Biochemist: The target is a DUF2783 domain-containing protein from Pseudomonas, possibly just one domain of it. The binder is a nanobody, numbered sequentially along its chain rather than by an antibody scheme.

Target sequence: MPSEYSLSDVLDRMYQNQLSLEAALMELTLHVEAHGHADVGNNVRGALETIGENAGHIKQGLARLKKLP

Starting nanobody: QVQLQESGGGLVQAGGSLRLSCAASGRTFLILMEGWFRKAPGKEREFVAAINPVGRKIYYADSVKGRFAFSRDNAKNTVYLQMNSLKPEDTAVYYCVAARDHSIDYDDDDEYDYWGQGTQVTVSS

Modelled complex:
Amino acid sequence: MPSEYSLSDVLDRMYQNQLSLEAALMELTLHVEAHGHADVGNNVRGALETIGENAGHIKQGLARLKKLP
Amino acid sequence: QVQLQESGGGLVQAGGSLRLSCAASGRTFLILMEGWFRKAPGKEREFVAAINPVGRKIYYADSVKGRFAFSRDNAKNTVYLQMNSLKPEDTAVYYCVAARDHSIDYDDDDEYDYWGQGTQVTVSS
């Protein structure tokens, strides 16, 4: 099956995993902030902003890969 | 799977106020961006407001800034749009929207994964 082993399909799955990990981290962040650990929460949010910026570049790169024959 | 349900629309006179609600259900932990768009007859769909919980940022369209306030109640998985100083040009169907990716262009409707059915807001002069 062509899409089963394609590079773009694998990278798309990795992008989807990244989104799920960010959601999980936000669940934990809200929990630790509710328990008085605001500094930990701020650090995680800062890391998620960097991950989000790179996700934009990854999304653009995936779009270009899907256009290649 | 995430479902969004709007409520709070209705008829109001110019200068009045309404508060729209959007309740999320299903796998709501997937949502990392939420917002509102509106569609008036004969016009293109228009960005209204968005909230990014990661960066604690709220965005507004210039046409509603200072009059509308967007907020979120995490305990209820519900977002609110408080609309004050309403004008006839605010008349539209308002859609609640959500996305998995917090890094999207917040004012681009193609970036949002989940859409509510819409609630009508009518502002009479």
């Amino acid at each position: 099956m062509p899409s089963e082993y394609s590079l773009s399909d694998v990278l798309d799955r990795m992008y989807q995993n990244q989104l799920s990990l960010e959601a999980a981290l936000m669940e934990l962040t809200l929990h630790v902030e509710a328990h008085g650990h605001a500094d930990v929460g701020n650090n995680v949010r800062g890391a998620l902003e960097t991950i989000g910026e790179n996700a934009g570049h990854i999304k653009q790169g995936l779009a270009r890969l899907k256009k290649l024959p | 799977q995430v479902q969004l349900q709007e409520s709070g629309g209705g008829l109001v006179q110019a200068g009045g106020s309404l508060r729209l609600s959007c309740a999320a259900s299903g796998r709501t932990f997937l949502i990392l961006m939420e917002g509102w768009f509106r569609k008036a007859p004969g016009k293109e769909r228009e960005f209204v407001a968005a909230i990014n919980p990661v960066g604690r940022k709220i965005y507004y369209a210039d046409s509603v800034k200072g009059r509308f306030a967007f907020s979120r109640d995490n305990a209820k998985n519900t977002v609110y749009l408080q609309m004050n100083s309403l004008k006839p040009e605010d008349t539209a169907v308002y859609y609640c929207v959500a996305a998995r990716d917090h890094s999207i262009d917040y004012d681009d409707d193609d970036e949002y994964d989940y859409w509510g059915q819409g609630t009508q807001v009518t502002v009479s002069s």

Where does it sit?

Structural biologist: On a helical surface, between the target's Tyr15 and Lys59. The nanobody's CDR1 lies against Glu22, Ala23, Met26 and Glu27, its CDR2 against Met26, Arg45 and Leu48, and its CDR3 reaches from Tyr15 and Leu19 across to Gly52 and Lys59. All the structures and binding outcomes here are computed, and none has been measured.

Biochemist: What does the mutation H102R do to the starting nanobody?

Structural biologist: Predicted binding is improved. In CDR3, His102 hydrogen-bonds to the target's Glu22 and the backbone of Leu48. Arg102 keeps the backbone bond, forms a salt bridge with Glu22 and packs against Leu48, so a long cationic side chain seems to suit this spot. Nearby, the target's Lys59 trades the binder's Glu111 for Asp101 as its salt-bridge partner, and the binder's Ser103 shifts from Gly52 to Lys59. This becomes the running best.

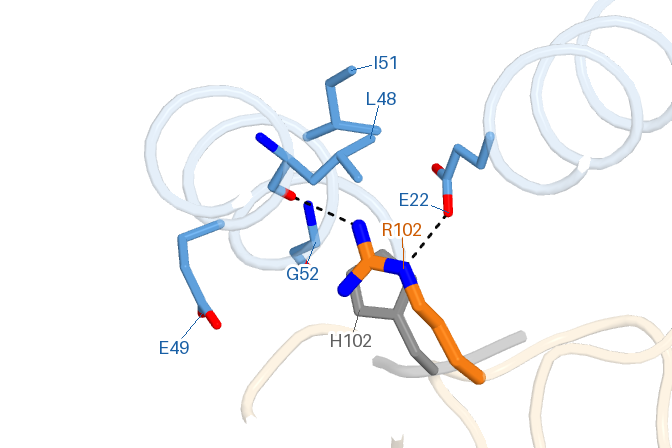
H102R near the target's Glu22 and Leu48, with the old side chain gray, the new one orange and target residues blue. Throughout, dashed lines are the polar contacts of just the one model drawn; a bond that most other predictions lack is treated as absent in the text.

Biochemist: And G55A+S103A on top of that?

Structural biologist: Predicted binding is essentially unchanged, so neither mutation is kept. The binder's position 55, in CDR2, only grazes the target as glycine or alanine. In CDR3, Ala103 makes the same backbone hydrogen bond to the target's Lys59 as serine, which suggests the hydroxyl is dispensable.

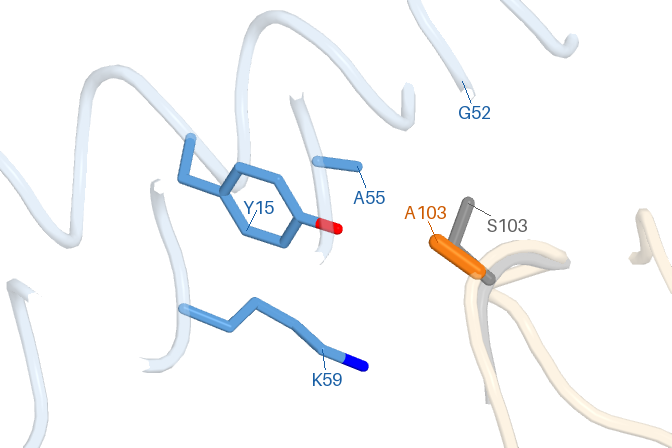
S103A with the target's Tyr15, Gly52, Ala55 and Lys59.

Biochemist: How does V54Y+D101V fare?

Structural biologist: Predicted affinity falls sharply, and the nanobody has no reliable placement. In the running best, Val54 of CDR2 rests against the target's Met26 and Leu48, while Asp101 of CDR3 hydrogen-bonds to Tyr15 and pairs with Lys59. Tyrosine may be too bulky, and valine cannot make aspartate's polar contacts, but this variant cannot apportion the blame.

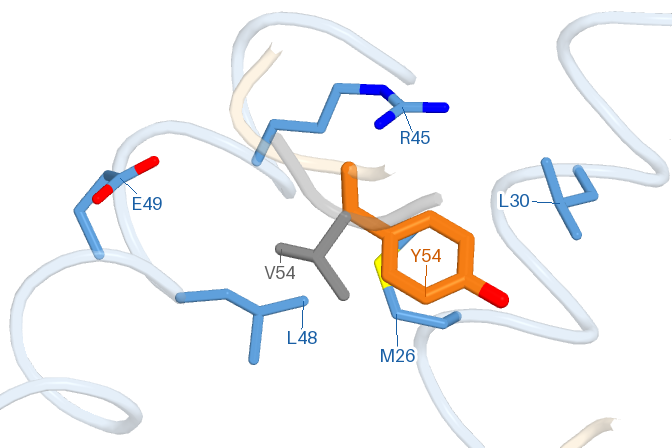
V54Y beside the target's Met26, Arg45 and Leu48.

Biochemist: What about L32P+P53L?

Structural biologist: Predicted affinity rises. In CDR1, Leu32 lies against the target's Glu22, Ala23 and Met26, whereas Pro32 has no lasting contact. Instead, the binder's Leu30 settles against Met26 and the target's own Leu30, and gains a backbone hydrogen bond to Glu27. In CDR2, Leu53 keeps proline's backbone bond to the target's Arg45. The binder's Arg102 loses its packing on Leu48. A rearranged CDR1 may explain the gain, though the mutations come as a pair. Both join the running best.

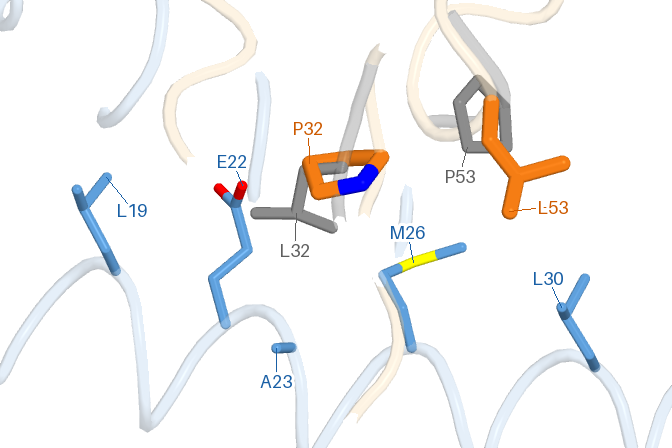
L32P+P53L with the target's Glu22, Ala23, Met26 and Leu30.

Biochemist: What happens with R56W?

Structural biologist: Predicted binding is reduced. Arg56 in CDR2 forms a salt bridge with the target's Glu33 and lies against Arg45, despite their like charges. Tryptophan still packs on Arg45 but gives up the bridge, which apparently matters more than relieving the repulsion. Arg56 stays.

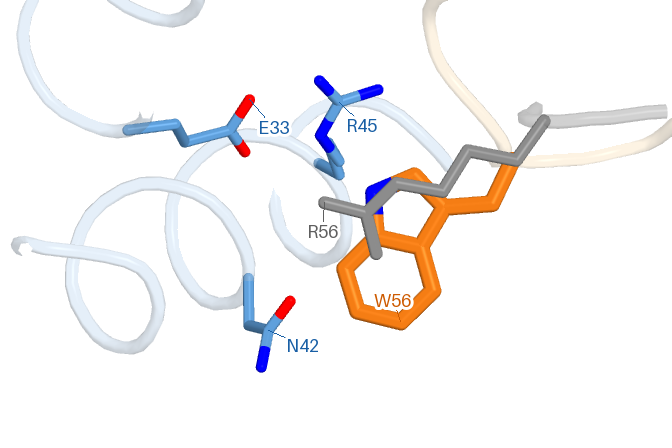
R56W near the target's Glu33, Asn42 and Arg45.

Biochemist: And V54P+R100Q?

Structural biologist: There is a large fall in predicted affinity. Pro54 keeps valine's contacts with the target's Met26 and Arg45 but loses Leu48. In CDR3, Arg100 hydrogen-bonds to the target's Gln16 and Ser20, while the shorter glutamine merely brushes Leu19. The binder's Arg102 also stops packing on Glu22. Either mutation could be responsible, and neither is retained.

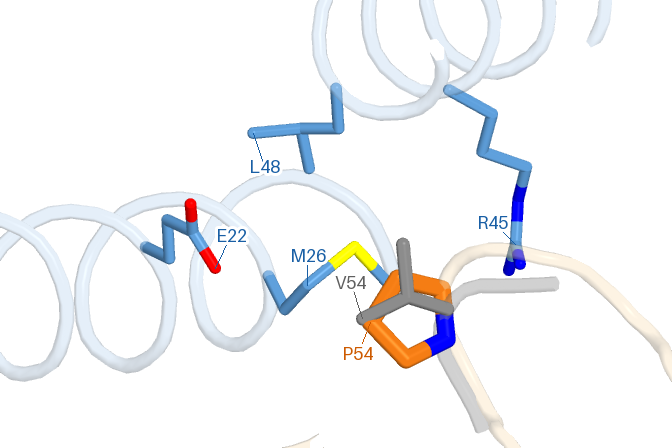
V54P with the target's Met26, Arg45 and Leu48.

Biochemist: What does R102H do in this background?

Structural biologist: Predicted binding is greatly reduced. Histidine keeps the hydrogen bond to the backbone of the target's Leu48 and leans on Gly52, but no longer engages Glu22. The binder's Asp101 also loses its salt bridge to Lys59, and a few contacts gained elsewhere do not compensate. Arginine, which stays, may help position the loop as well as supply a charge.

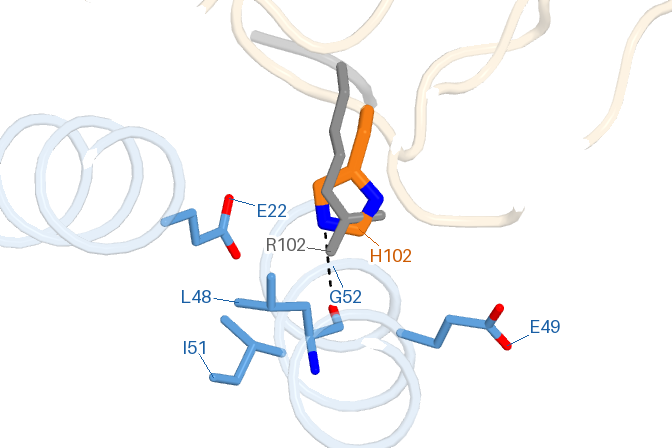
R102H among the target's Glu22, Leu48 and Gly52.

Biochemist: And R102K?

Structural biologist: Predicted affinity falls steeply. Lysine retains the salt bridge to the target's Glu22 and the bond to Leu48's backbone, and packs on Leu48 instead of Glu22. The binder's Ser103 loses its backbone bond to Lys59. Those changes hardly explain so large a drop, but positive charge alone is evidently insufficient. Arginine's broad, flat guanidinium group may fit in a way that lysine's amine cannot.

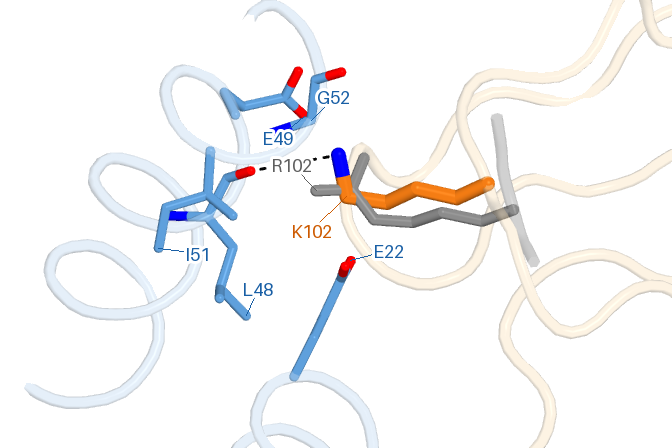
R102K with the target's Glu22, Leu48 and Ile51.

Biochemist: Where does D101T+I104L leave things?

Structural biologist: Predicted binding is much reduced, with no dependable model of the complex. In CDR3, Ile104 only skims the target's Lys59, whereas Asp101 pairs with it, hydrogen-bonds to Tyr15 and packs against Tyr15 and Leu19. Uncharged threonine cannot form that salt bridge, making it the likelier cause, though the mutations are not separated.

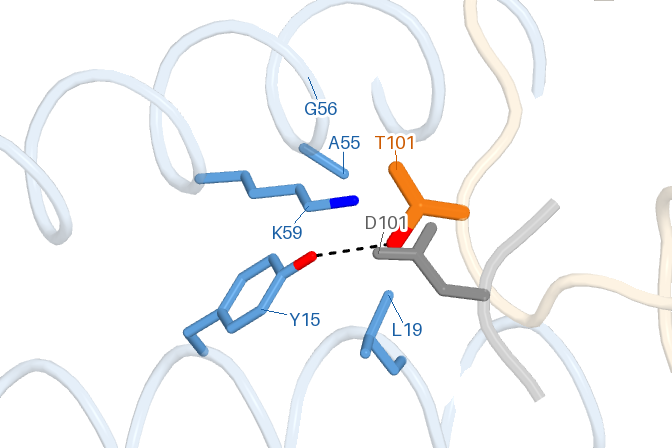
D101T near the target's Tyr15, Leu19 and Lys59.

Biochemist: What about R27K?

Structural biologist: Predicted affinity is about level, and the running best stands. The binder's Arg27, in CDR1, forms a salt bridge with the target's Glu27. Lysine makes no persistent contact, and the binder's Leu30 loses its backbone bond to Glu27 too. These contacts seem to contribute little.

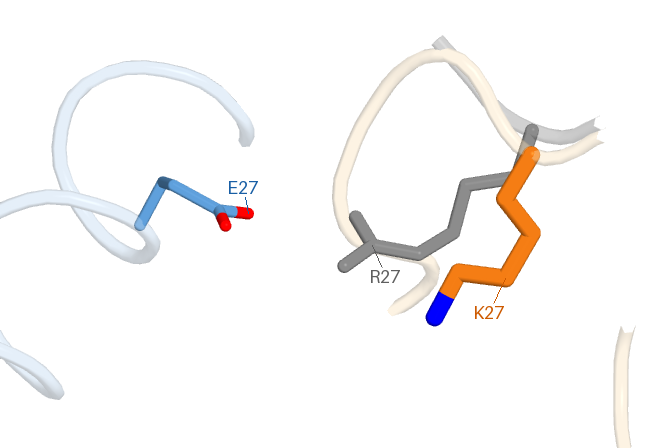
R27K beside the target's Glu27.

Biochemist: And R27I+R102Y?

Structural biologist: Predicted affinity falls. The binder's Ile27 loses the bridge to Glu27, a loss tolerated with lysine. Tyr102 packs against the target's Glu22, Leu48 and Gly52 and hydrogen-bonds to the backbones of Leu48 and Gly52, but cannot form a salt bridge. The binder's Asp101 also lets go of Tyr15. The extra packing probably fails to replace those polar contacts, although Ile27 may share the blame.

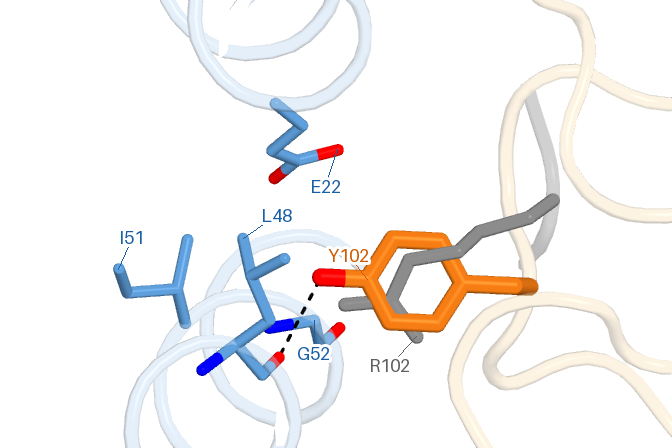
R102Y with the target's Glu22, Leu48 and Gly52.

Biochemist: How does R100N+I104E do?

Structural biologist: Predicted binding is severely reduced. Asn100 loses arginine's hydrogen bonds to the target's Gln16 and Ser20 and only grazes Leu19, while Glu104 finds no stable partner. The binder's Glu111 regains its bridge to Lys59, but Ser103 loses its bond there and Asp101 stops packing on Tyr15. As with glutamine, a shorter side chain at 100 seems unable to reach, though neither substitution appears alone.

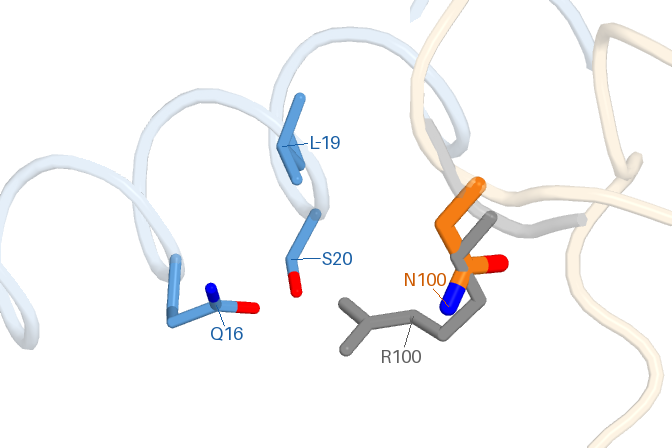
R100N near the target's Gln16, Leu19 and Ser20.

Biochemist: What about D101I by itself?

Structural biologist: Predicted affinity falls drastically, and no trustworthy binding arrangement emerges. This isolates the binder's position 101. Isoleucine might pack against the target's Leu19, but it cannot hydrogen-bond to Tyr15 or pair with Lys59. Like valine and threonine, it is both uncharged and beta-branched, so lost charge, awkward shape or both could be at work.

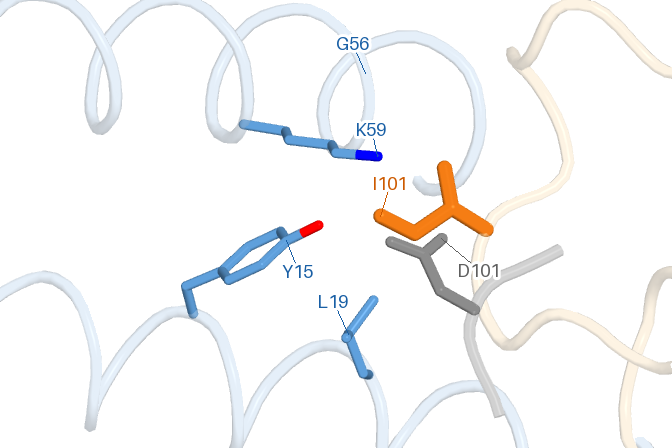
D101I with the target's Tyr15, Leu19 and Lys59.

Biochemist: And S103G?

Structural biologist: Predicted binding is strongly reduced. Gly103 loses serine's backbone hydrogen bond to the target's Lys59. The binder's Asp101 now packs on Lys59, while Arg102 stops packing on Glu22. Since alanine preserves the backbone bond, the likely problem is that glycine makes CDR3 too flexible.

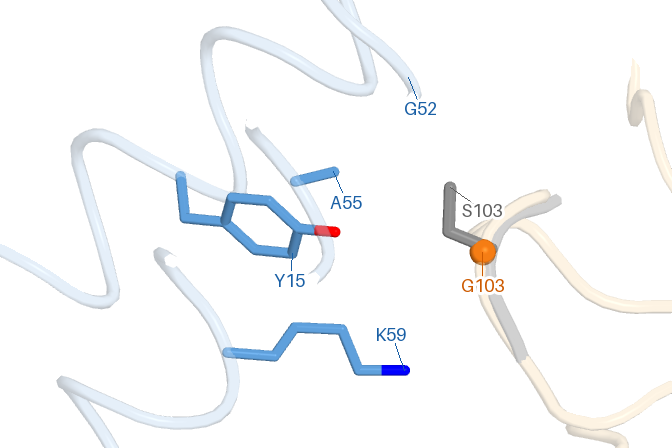
S103G near the target's Tyr15, Ala55 and Lys59.

Biochemist: What does E34M do?

Structural biologist: Predicted affinity falls a long way, and the nanobody can no longer be placed with confidence. Glu34, in CDR1, has no regular contact with the target, so the interface does not explain this. It might support the nanobody's own loops, but that is conjecture.

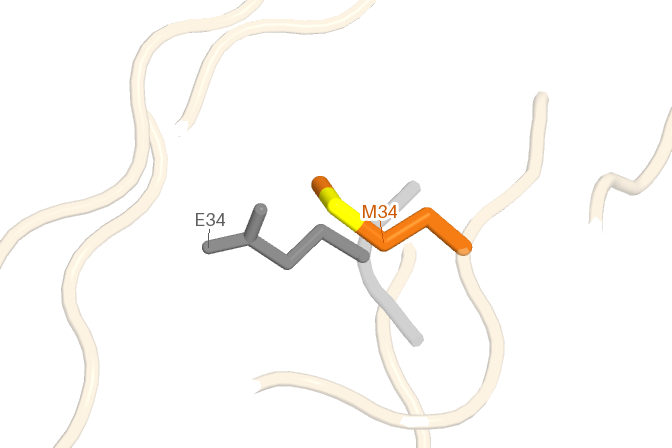
E34M, with no target residue close enough to be drawn.

Biochemist: And G55T?

Structural biologist: Predicted binding is improved. Neither glycine nor threonine at this CDR2 position makes sustained contact with the target, so the contacts offer no explanation. Threonine might steady the loop between the binder's Val54 and Arg56, although alanine, paired with S103A, brings no such gain. Thr55 is carried into the running best.

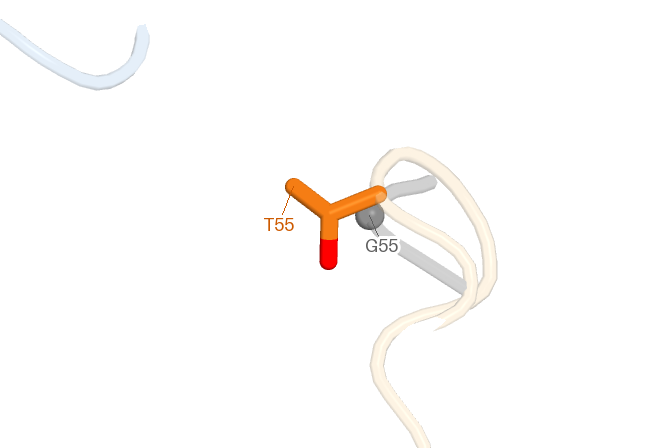
G55T, with no target residue near enough to be shown.

Biochemist: What happens with P32L+S103G?

Structural biologist: Predicted affinity falls. The binder's Leu32 returns to the target's Met26 and its Phe29 to Glu27, but its Leu30 loses hold of Met26, Glu27 and the target's Leu30. That links Pro32 to the CDR1 arrangement in the running best. Gly103 again lacks the backbone bond to Lys59, and since S103G is harmful alone, the drop cannot be pinned on P32L.

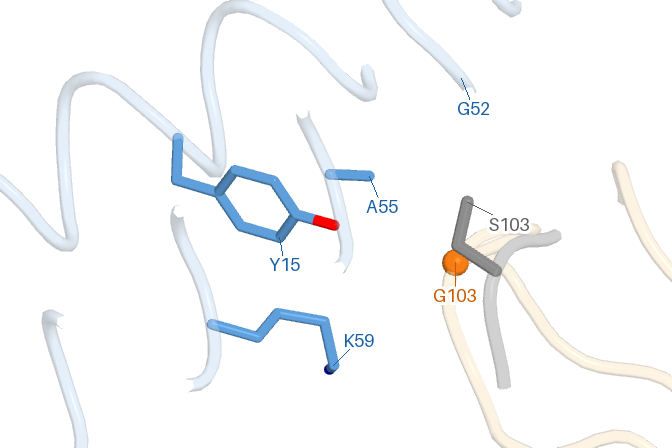
S103G with the target's Tyr15, Gly52, Ala55 and Lys59.

Biochemist: And E34M+S103G?

Structural biologist: Predicted binding is greatly reduced. Like glutamate, the binder's Met34 stays clear of the target, and Gly103 loses the bond to Lys59. The binder's Leu30 gives up its contacts, while Phe29 packs on the target's Glu27 and Asp101 on Lys59. Each mutation is damaging alone, and the pair is not kept.

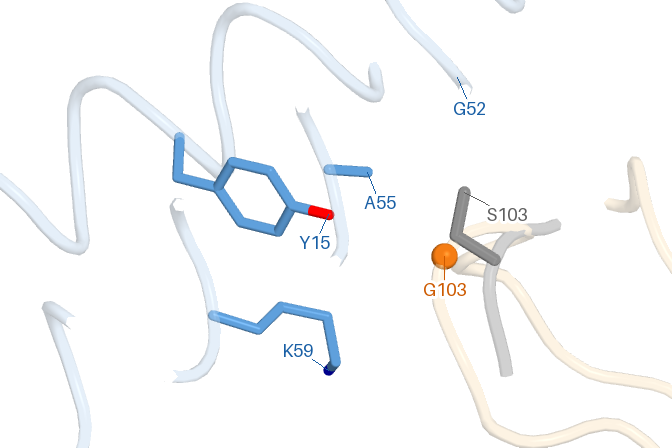
S103G beside the target's Gly52, Ala55 and Lys59.

Biochemist: Which design is best overall?

Structural biologist: The one carrying L32P+P53L+G55T+H102R. Its predicted binding is greatly improved over the start, and its interface is modelled with confidence.

Final nanobody: QVQLQESGGGLVQAGGSLRLSCAASGRTFLIPMEGWFRKAPGKEREFVAAINLVTRKIYYADSVKGRFAFSRDNAKNTVYLQMNSLKPEDTAVYYCVAARDRSIDYDDDDEYDYWGQGTQVTVSS

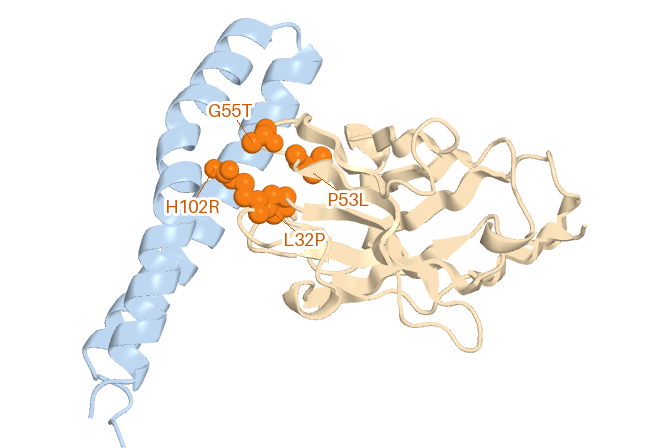
The final complex, with the target pale blue, the binder pale orange and side chains that differ from the start as orange spheres.

Biochemist: So what does this target want from a binder?

Structural biologist: The predictions favor a precise polar fit from CDR3. That means aspartate at 101 for the target's Tyr15 and Lys59, arginine at 102 for Glu22 and the Leu48 backbone, and probably arginine at 100 to reach Gln16 and Ser20. Serine at 103, or apparently alanine, keeps the backbone bonded to Lys59.

They also favor hydrophobic cover for the target's Met26, Leu30 and Leu48, supplied by the binder's Leu30 and Val54, with framework Asn74 also resting on the target's Leu30. The binder's Arg56 provides the charge for Glu33 and a hydrogen bond to Asn42. Pro32 with Leu53, and Thr55, seem to help indirectly, while the salt bridge from the binder's Arg27 looks optional.

They argue against uncharged, branched residues at 101, histidine or even lysine at 102, glycine at 103, tryptophan at 56 and methionine at 34. Shortening Arg100 or replacing Val54 with tyrosine or proline also looks unfavorable, though that evidence comes only from paired mutations.